The target was a SnoaL-like domain-containing protein from Actinopolymorpha, and the sequence used may represent just one of its domains. Its site was a largely hydrophobic surface, rich in phenylalanine, assembled from helix, strand and loop residues and bordered by polar and acidic side chains.

Target sequence: MTDTTGTTETTGATETTGATDTTRADRPPSTEPGPTVSGVPAVDRYVEFWNAAAPEDQQRLAARTFADGVSSRTPIAFMRSVEELVAFRNQFAQNFPDYRFRARAEPEAHHERARLRWELVVGGTSFATGTDVLRLDDAGLITEITGFLDRPPEGFGHHEHD

Starting design, a helical minibinder of 82 residues: ELEELFELLREVRPYLSLEQRFMLFVIIRAAKNDPEIRRLLERFRRLMRRNRHRRRDDPRFRRLVYRYYRRILRRYRRRRRR

Structure prediction before any mutation:
Amino acid sequence: MTDTTGTTETTGATETTGATDTTRADRPPSTEPGPTVSGVPAVDRYVEFWNAAAPEDQQRLAARTFADGVSSRTPIAFMRSVEELVAFRNQFAQNFPDYRFRARAEPEAHHERARLRWELVVGGTSFATGTDVLRLDDAGLITEITGFLDRPPEGFGHHEHD
Amino acid sequence: ELEELFELLREVRPYLSLEQRFMLFVIIRAAKNDPEIRRLLERFRRLMRRNRHRRRDDPRFRRLVYRYYRRILRRYRRRRRR
Repeated sequence: MTDTTGTTETTGATETTGATDTTRADRPPSTEPGPTVSGVPAVDRYVEFWNAAAPEDQQRLAARTFADGVSSRTPIAFMRSVEELVAFRNQFAQNFPDYRFRARAEPEAHHERARLRWELVVGGTSFATGTDVLRLDDAGLITEITGFLDRPPEGFGHHEHD
Repeated sequence: ELEELFELLREVRPYLSLEQRFMLFVIIRAAKNDPEIRRLLERFRRLMRRNRHRRRDDPRFRRLVYRYYRRILRRYRRRRRR
């Protein structure tokens, strides 16, 4: 289930954006060679992996989602294997069992890269948002994850400036 | 190895906020490659285990828990150097 449907339909149907930055910046035609459509499968599997409740689903999803040599670099962890990703996911879920990871915008992809803008909900409250960029191999498996926090958890980064 | 340190998150639950426990989760994972952080975490865990019979609202113990948490957080932040 996605919450983003209204945003796309509202924006795409109105003249506002087509005329906004309307100093002709919107002149580039949308006639580029077949744009990548929404519903990027690698991103969908990535989201499912993080939300999987059963251990057997986690292993099955990991095998369908990540290449053997996957790496993940984020502000909270550097992980170098599927095994580390699975362990991290399980450790997190054990300590924060009422979390939900979800896309907060339609994923975007081009060539071998995909961008997921995500939200982490804990206890029904938006805990953090961020952006992950995924590198895909020819089979559509994720080989690299680079992540940044867009809105960190309260207090996470504040002390760096104090 | 890290499994034992993650027990600390359960033990501090009555004392630390969600945000502090998340930060502690991050710090515990950093202990894999930082012996000094590991040592501080092990001391914190020993504190919690030795005092497991204390009342949850004991103000002196709560202050001690916060002192241990802040010490580890300061060490972790110096490690990042930013």

All structures and binding outcomes described here came from computation, and none was measured.

In the starting model, binder helix 2 lay across the target's Ile76, Phe88, Phe92, Phe96, Phe127 and Phe156. Helix 1 rested against the target's Gln91 and Asn95, and helix 4 reached the loop around its Gly155. Each step was made on the best design so far, the incumbent, and compared with it.

## Step 1: F22T

With F22T, in the middle of helix 2, the design scored below the incumbent. The binder's Phe22 had been nested among the target's Ile76, Phe92, Phe96, Phe127, Pro153 and Phe156. Threonine kept only Phe92, Phe96 and Phe127, and the pose shifted. A small, partly polar side chain probably could not fill so broad a hydrophobic hollow.

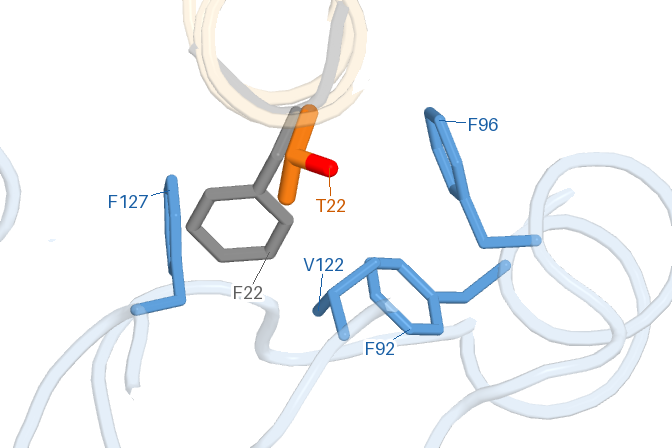
F22T near target Phe92, Phe96, Val122 and Phe127, with the old binder laid onto the new pose, the old side chain gray, the new one orange and target residues blue. Each close-up shows one of several predicted models, with close polar atoms joined by dashes; only those that persist from model to model count as bonds in the text.

## Step 2: E19T

The helix 2 substitution E19T underperformed badly in silico. The binder's Glu19 had lain against the target's Phe127 and Glu154, whereas the variant could not be placed reliably. Threonine is shorter and less comfortable in a helix, but the contacts did not reveal why the cost was so large.

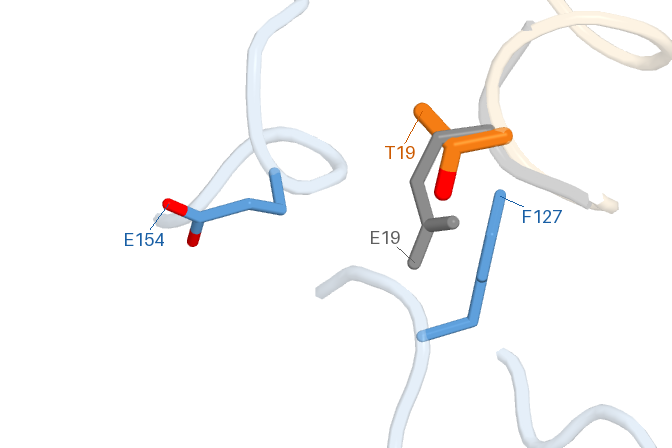
E19T overlaid on the earlier pose, with target Phe127 and Glu154.

## Step 3: R77T

R77T, in helix 4, left the modelled interaction essentially unchanged. The binder's Arg77 had hydrogen-bonded to the backbone of target Gly155 and leaned on His159, while threonine only grazed Gly157. Binder Arg80 gained a hydrogen bond to the backbone of target Pro75, and binder Lys32 lost its salt bridge to target Glu84. These changes may have offset each other or simply mattered little, and the incumbent stayed.

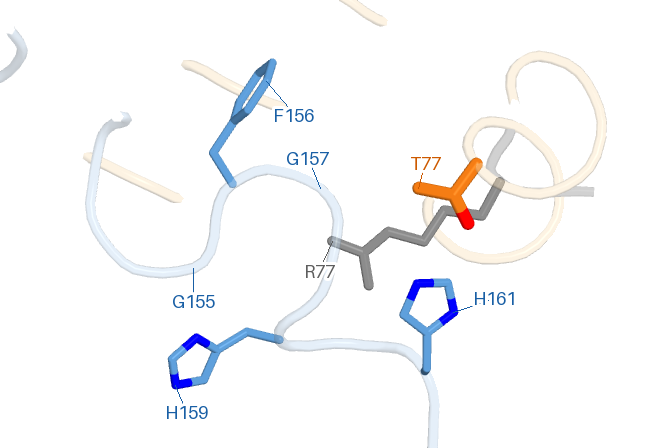
R77T beside target Gly155, Phe156, Gly157, His159 and His161.

## Step 4: M23I

The predicted effect of M23I, in helix 2, was neutral. Methionine had touched the target's Phe156, and isoleucine kept that contact while adding Gly155. Either hydrophobic side chain apparently served against this loop, and Met23 was retained.

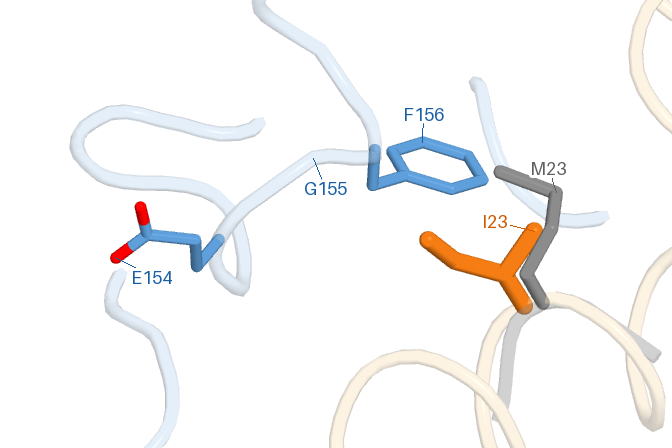
M23I with target Glu154, Gly155 and Phe156.

## Step 5: F25I

F25I, further along helix 2, made the modelled interface deteriorate sharply. The binder's Phe25 had sat against the target's Phe88, Gln91, Phe92 and Phe96, and with isoleucine no dependable pose emerged. Hydrophobicity alone seemed insufficient here, perhaps because a branched aliphatic group lacks the reach and flat face of a ring.

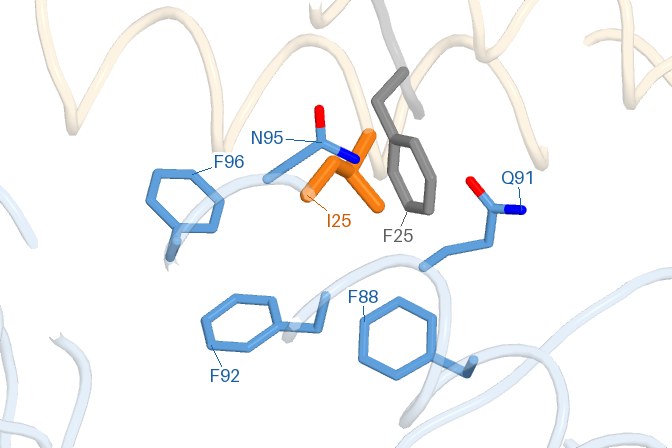
F25I among target Phe88, Gln91, Phe92, Asn95 and Phe96.

## Step 6: L18Y/V26A

The helix 2 pair L18Y/V26A scored far below the incumbent. The binder adopted a different pose, in which position 18 left the target's Phe96, Val122 and Phe127 for Pro75, Ile76, Leu149 and Phe156, and position 26 moved from Ile76 to Phe96. The two positions had roughly swapped sides of the site, though this step alone could not show which substitution was responsible.

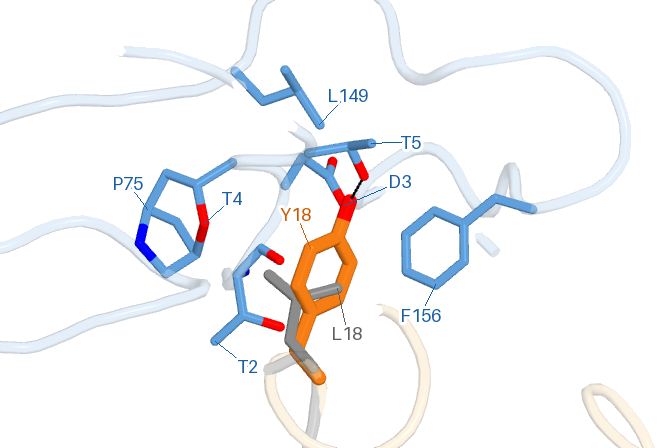
L18Y, with the old binder laid onto the new pose, near target Pro75, Leu149, Phe156 and the stretch from Thr2 to Thr5.

## Step 7: E3D

After E3D, near the start of helix 1, the design scored level with the incumbent. The binder's Glu3 had only brushed target Gln91, and the shorter aspartate made no consistent contact. The salt bridge from binder Lys32 to target Glu84 again vanished without evident cost, suggesting that it contributed little. The substitution was not kept.

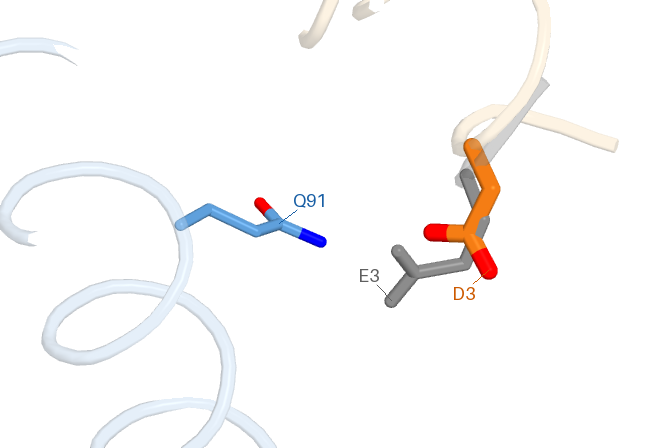
E3D and target Gln91.

## Step 8: R29K

The modelled interaction became much weaker with R29K, in helix 2. The binder's Arg29 had rested on target Phe88 and hydrogen-bonded to Gln91. Lysine preserved the charge and the Phe88 contact but not the hydrogen bond. That was a modest visible change for so large a penalty, and it did not establish the cause.

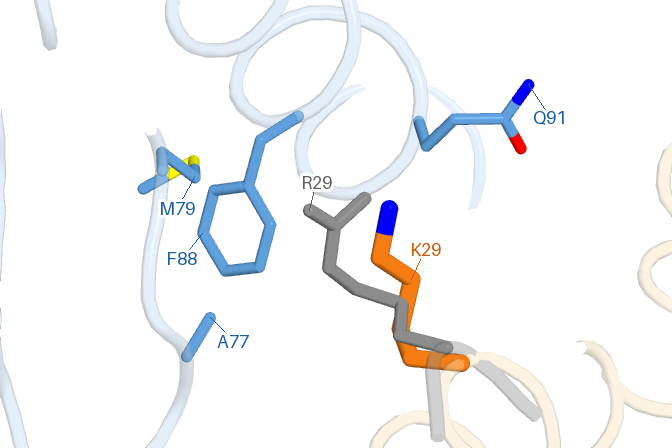
R29K with target Ala77, Met79, Phe88 and Gln91.

## Step 9: F22W/F25N

F22W/F25N, which replaced both central phenylalanines of helix 2, had a strongly negative predicted effect. In a new pose, Trp22 gave up the target's Phe92 but reached Leu120, Ala128 and Leu149. Asn25 abandoned the patch around target Phe88 for Phe127, Phe156 and a hydrogen bond to the Glu154 backbone. Extensive contacts in another orientation evidently did not make up for the original fit, although the two substitutions could not be judged separately.

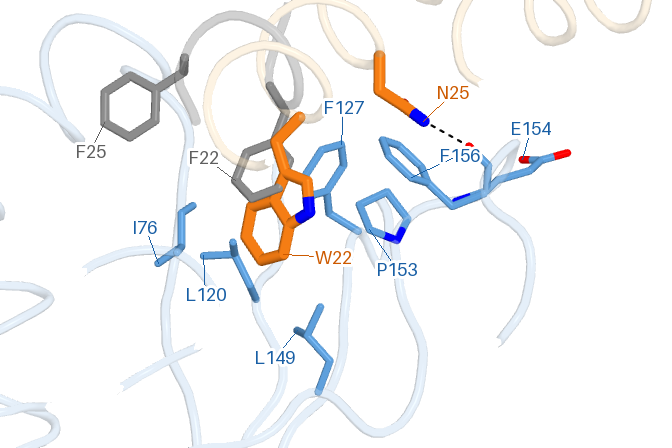
F22W/F25N with target Ile76, Leu120, Phe127, Leu149, Pro153, Glu154 and Phe156.

## Step 10: F25V

The variant carrying F25V underperformed the incumbent in silico. The binder settled differently, with Val25 against the target's Phe127, Pro153 and Phe156 instead of Phe88, Gln91, Phe92 and Phe96. Like isoleucine, valine failed to preserve the pose, which suggested that the ring anchored helix 2. Why the smaller valine cost less was unclear.

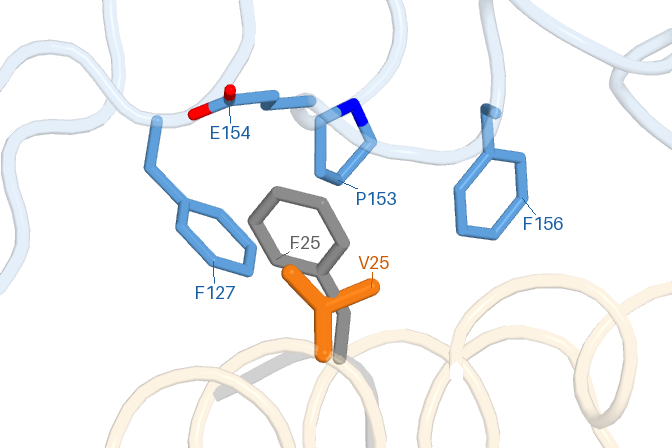
F25V, with the old binder laid onto the new pose, beside target Phe127, Pro153, Glu154 and Phe156.

## Step 11: L18F/E19H

When L18F/E19H was introduced early in helix 2, the modelled interface deteriorated severely. The original residues had shared the target's Phe127, with Leu18 also touching Phe96 and Val122, and Glu19 touching Glu154. The variant had no trustworthy placement. Adjacent rings may have crowded this end of the site, but either substitution might have sufficed.

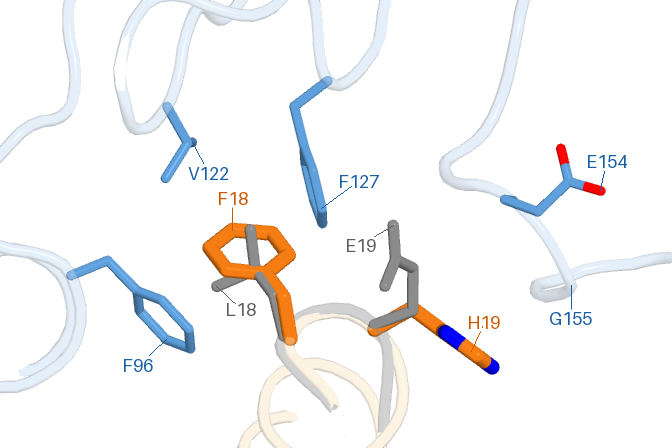
L18F/E19H overlaid on the earlier pose, with target Phe96, Val122, Phe127, Glu154 and Gly155.

## Step 12: L18Y

On its own, L18Y scored below the incumbent. The pose changed, and Tyr18 again met the target's Pro75, Ile76, Leu149 and Phe156. Tyrosine was therefore enough to reorient the binder, plausibly because it was too bulky for leucine's place beside target Phe96, Val122 and Phe127. The larger drop in step 6 implied that V26A had added a penalty in that setting.

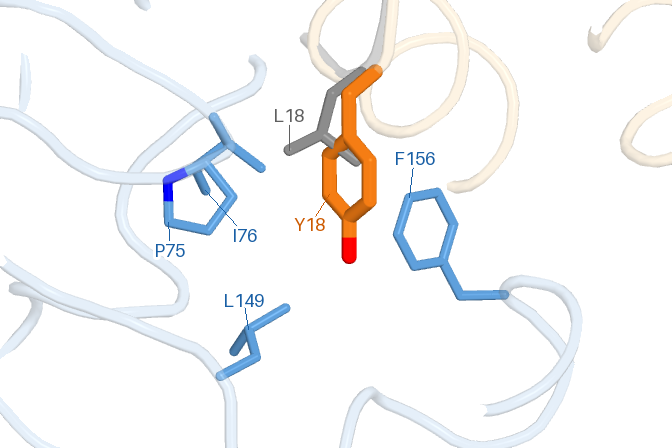
L18Y, with the old binder laid onto the new pose, near target Pro75, Ile76, Leu149 and Phe156.

## Step 13: R77L

R77L made no appreciable difference to the modelled interface. Leucine gave up the binder arginine's contacts with target Gly155 and His159 and merely skimmed Gly157 and Glu160, while the Lys32 salt bridge to target Glu84 dropped out once more. With both threonine and leucine tolerated, this helix 4 position looked peripheral, and Arg77 remained.

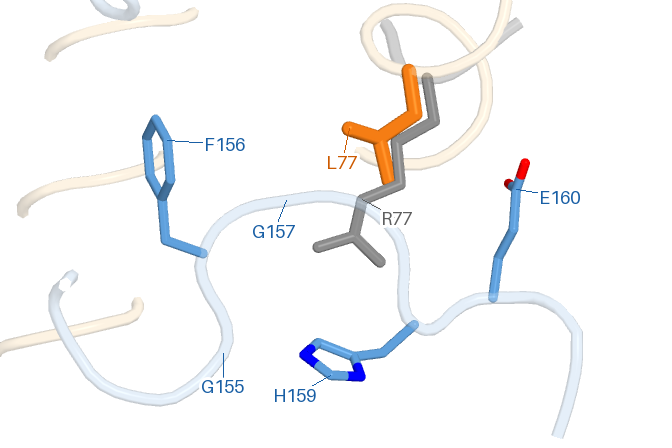
R77L beside target Gly155, Phe156, Gly157, His159 and Glu160.

## Step 14: F6L/E19L

Combining F6L in helix 1 with E19L in helix 2 made the modelled interaction far weaker. The binder's Phe6 had covered target Gln91, and Glu19 had met Phe127 and Glu154, but the variant yielded no convincing complex. Every variant lacking Glu19 had behaved this way, which pointed toward that position without clearing F6L.

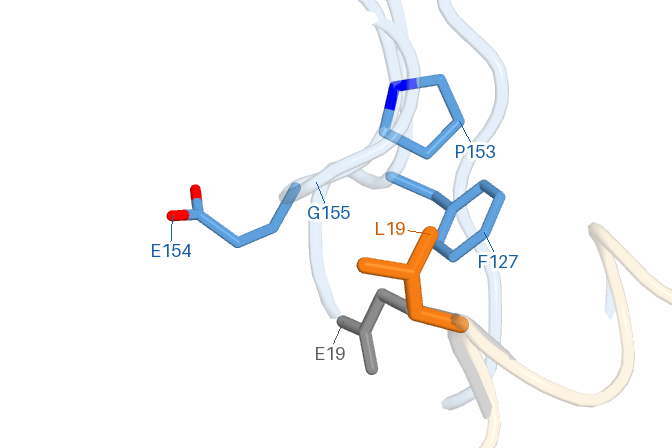
E19L overlaid on the earlier pose, with target Phe127, Pro153, Glu154 and Gly155.

## Step 15: L18I/F22R

For L18I/F22R, both in helix 2, the predicted effect was heavily negative. The binder's Leu18 and Phe22 had together covered the target's Phe96 and Phe127, and without them no pose was well defined. Burying arginine's charge among phenylalanines would be expected to be costly, though the share due to isoleucine was unknown.

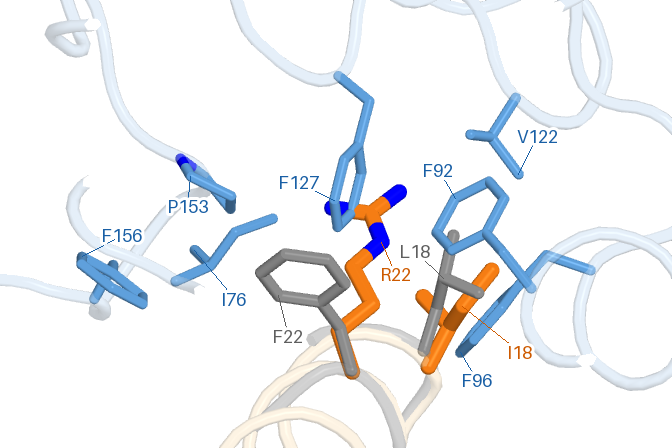
L18I/F22R overlaid on the earlier pose, with target Ile76, Phe92, Phe96, Val122, Phe127, Pro153 and Phe156.

## Step 16: R29N

With R29N, the design outperformed the incumbent in silico and replaced it. Asparagine stayed on the target's Phe88 without the hydrogen bond to Gln91, and binder Val26 gained a contact with target Phe156. Since lysine and asparagine both lacked that bond, its loss could not by itself explain step 8. A short, neutral side chain may have let helix 2 seat more snugly than either long, charged one.

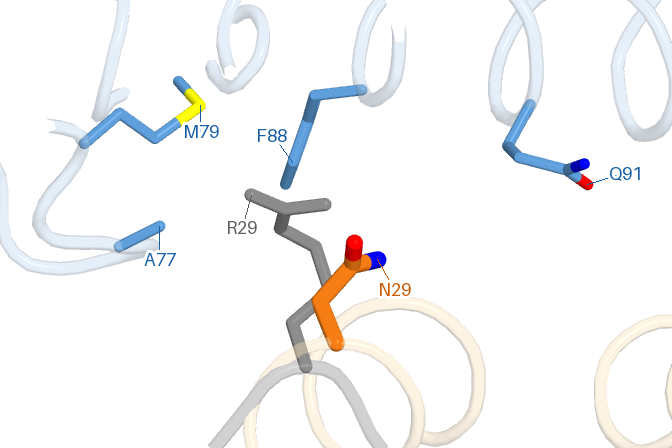
R29N with target Ala77, Met79, Phe88 and Gln91.

## Step 17: L18P/V26A

L18P/V26A, added to the Asn29 design, improved the modelled interface and was carried forward. Pro18 kept the target's Phe127 but released Phe96 and Val122, Ala26 kept Ile76 but released Phe156, and binder Phe25 lost Phe96. In exchange, binder Arg10 hydrogen-bonded to target Gln94, Arg13 to the Gln94 backbone, and Arg21 to the Asn95 backbone.

Proline is often tolerated near the start of a helix, and the smaller side chains may have let the binder settle toward this polar rim. Neither substitution could be credited alone, particularly as V26A had appeared harmful alongside Tyr18.

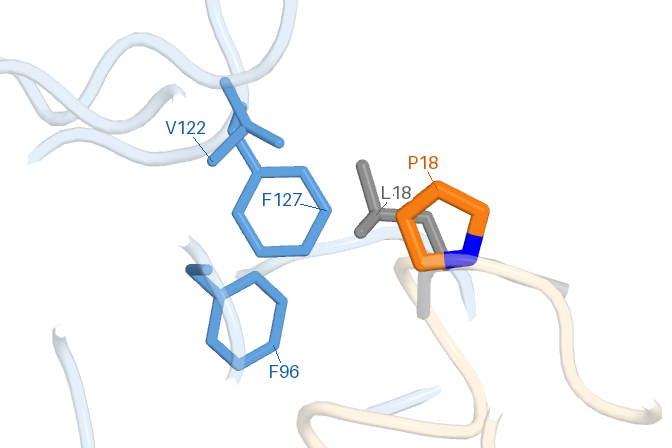
L18P with target Phe96, Val122 and Phe127.

## The design and its site

The best design overall carried L18P/V26A/R29N. It scored above the starting design, and its interface was predicted with confidence.

Final sequence: ELEELFELLREVRPYLSPEQRFMLFAIINAAKNDPEIRRLLERFRRLMRRNRHRRRDDPRFRRLVYRYYRRILRRYRRRRRR

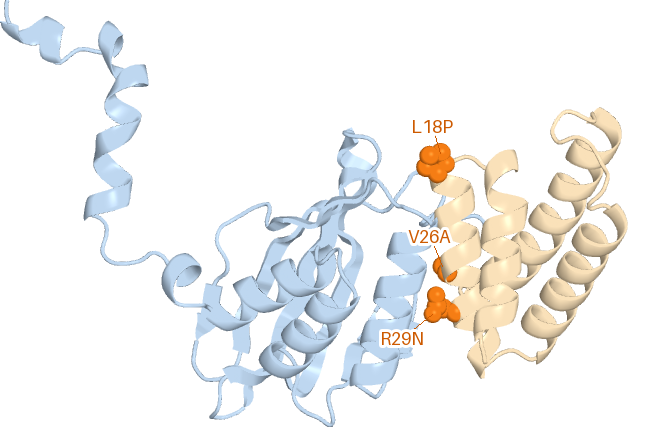
The whole final complex, with the target pale blue, the binder pale orange and side chains that differ from the start as orange spheres.

The predictions favored a binder anchored by helix 2, with Phe22 among the target's Ile76, Phe92, Phe127, Pro153 and Phe156, and Phe25 against its Ile76, Phe88, Gln91 and Phe92. They also favored keeping Glu19 beside target Phe127 and Glu154, for reasons the contacts left open. Around these anchors they preferred compact residues: asparagine at 29 against target Phe88 and, as a pair, proline at 18 and alanine at 26, accompanied by arginine hydrogen bonds to target Gln94 and Asn95. Binder positions 3, 23 and 77 tolerated the alternatives tried. The changes to avoid, by these predictions, were smaller non-aromatic residues at 22 or 25, tyrosine at 18, lysine at 29 and replacement of Glu19.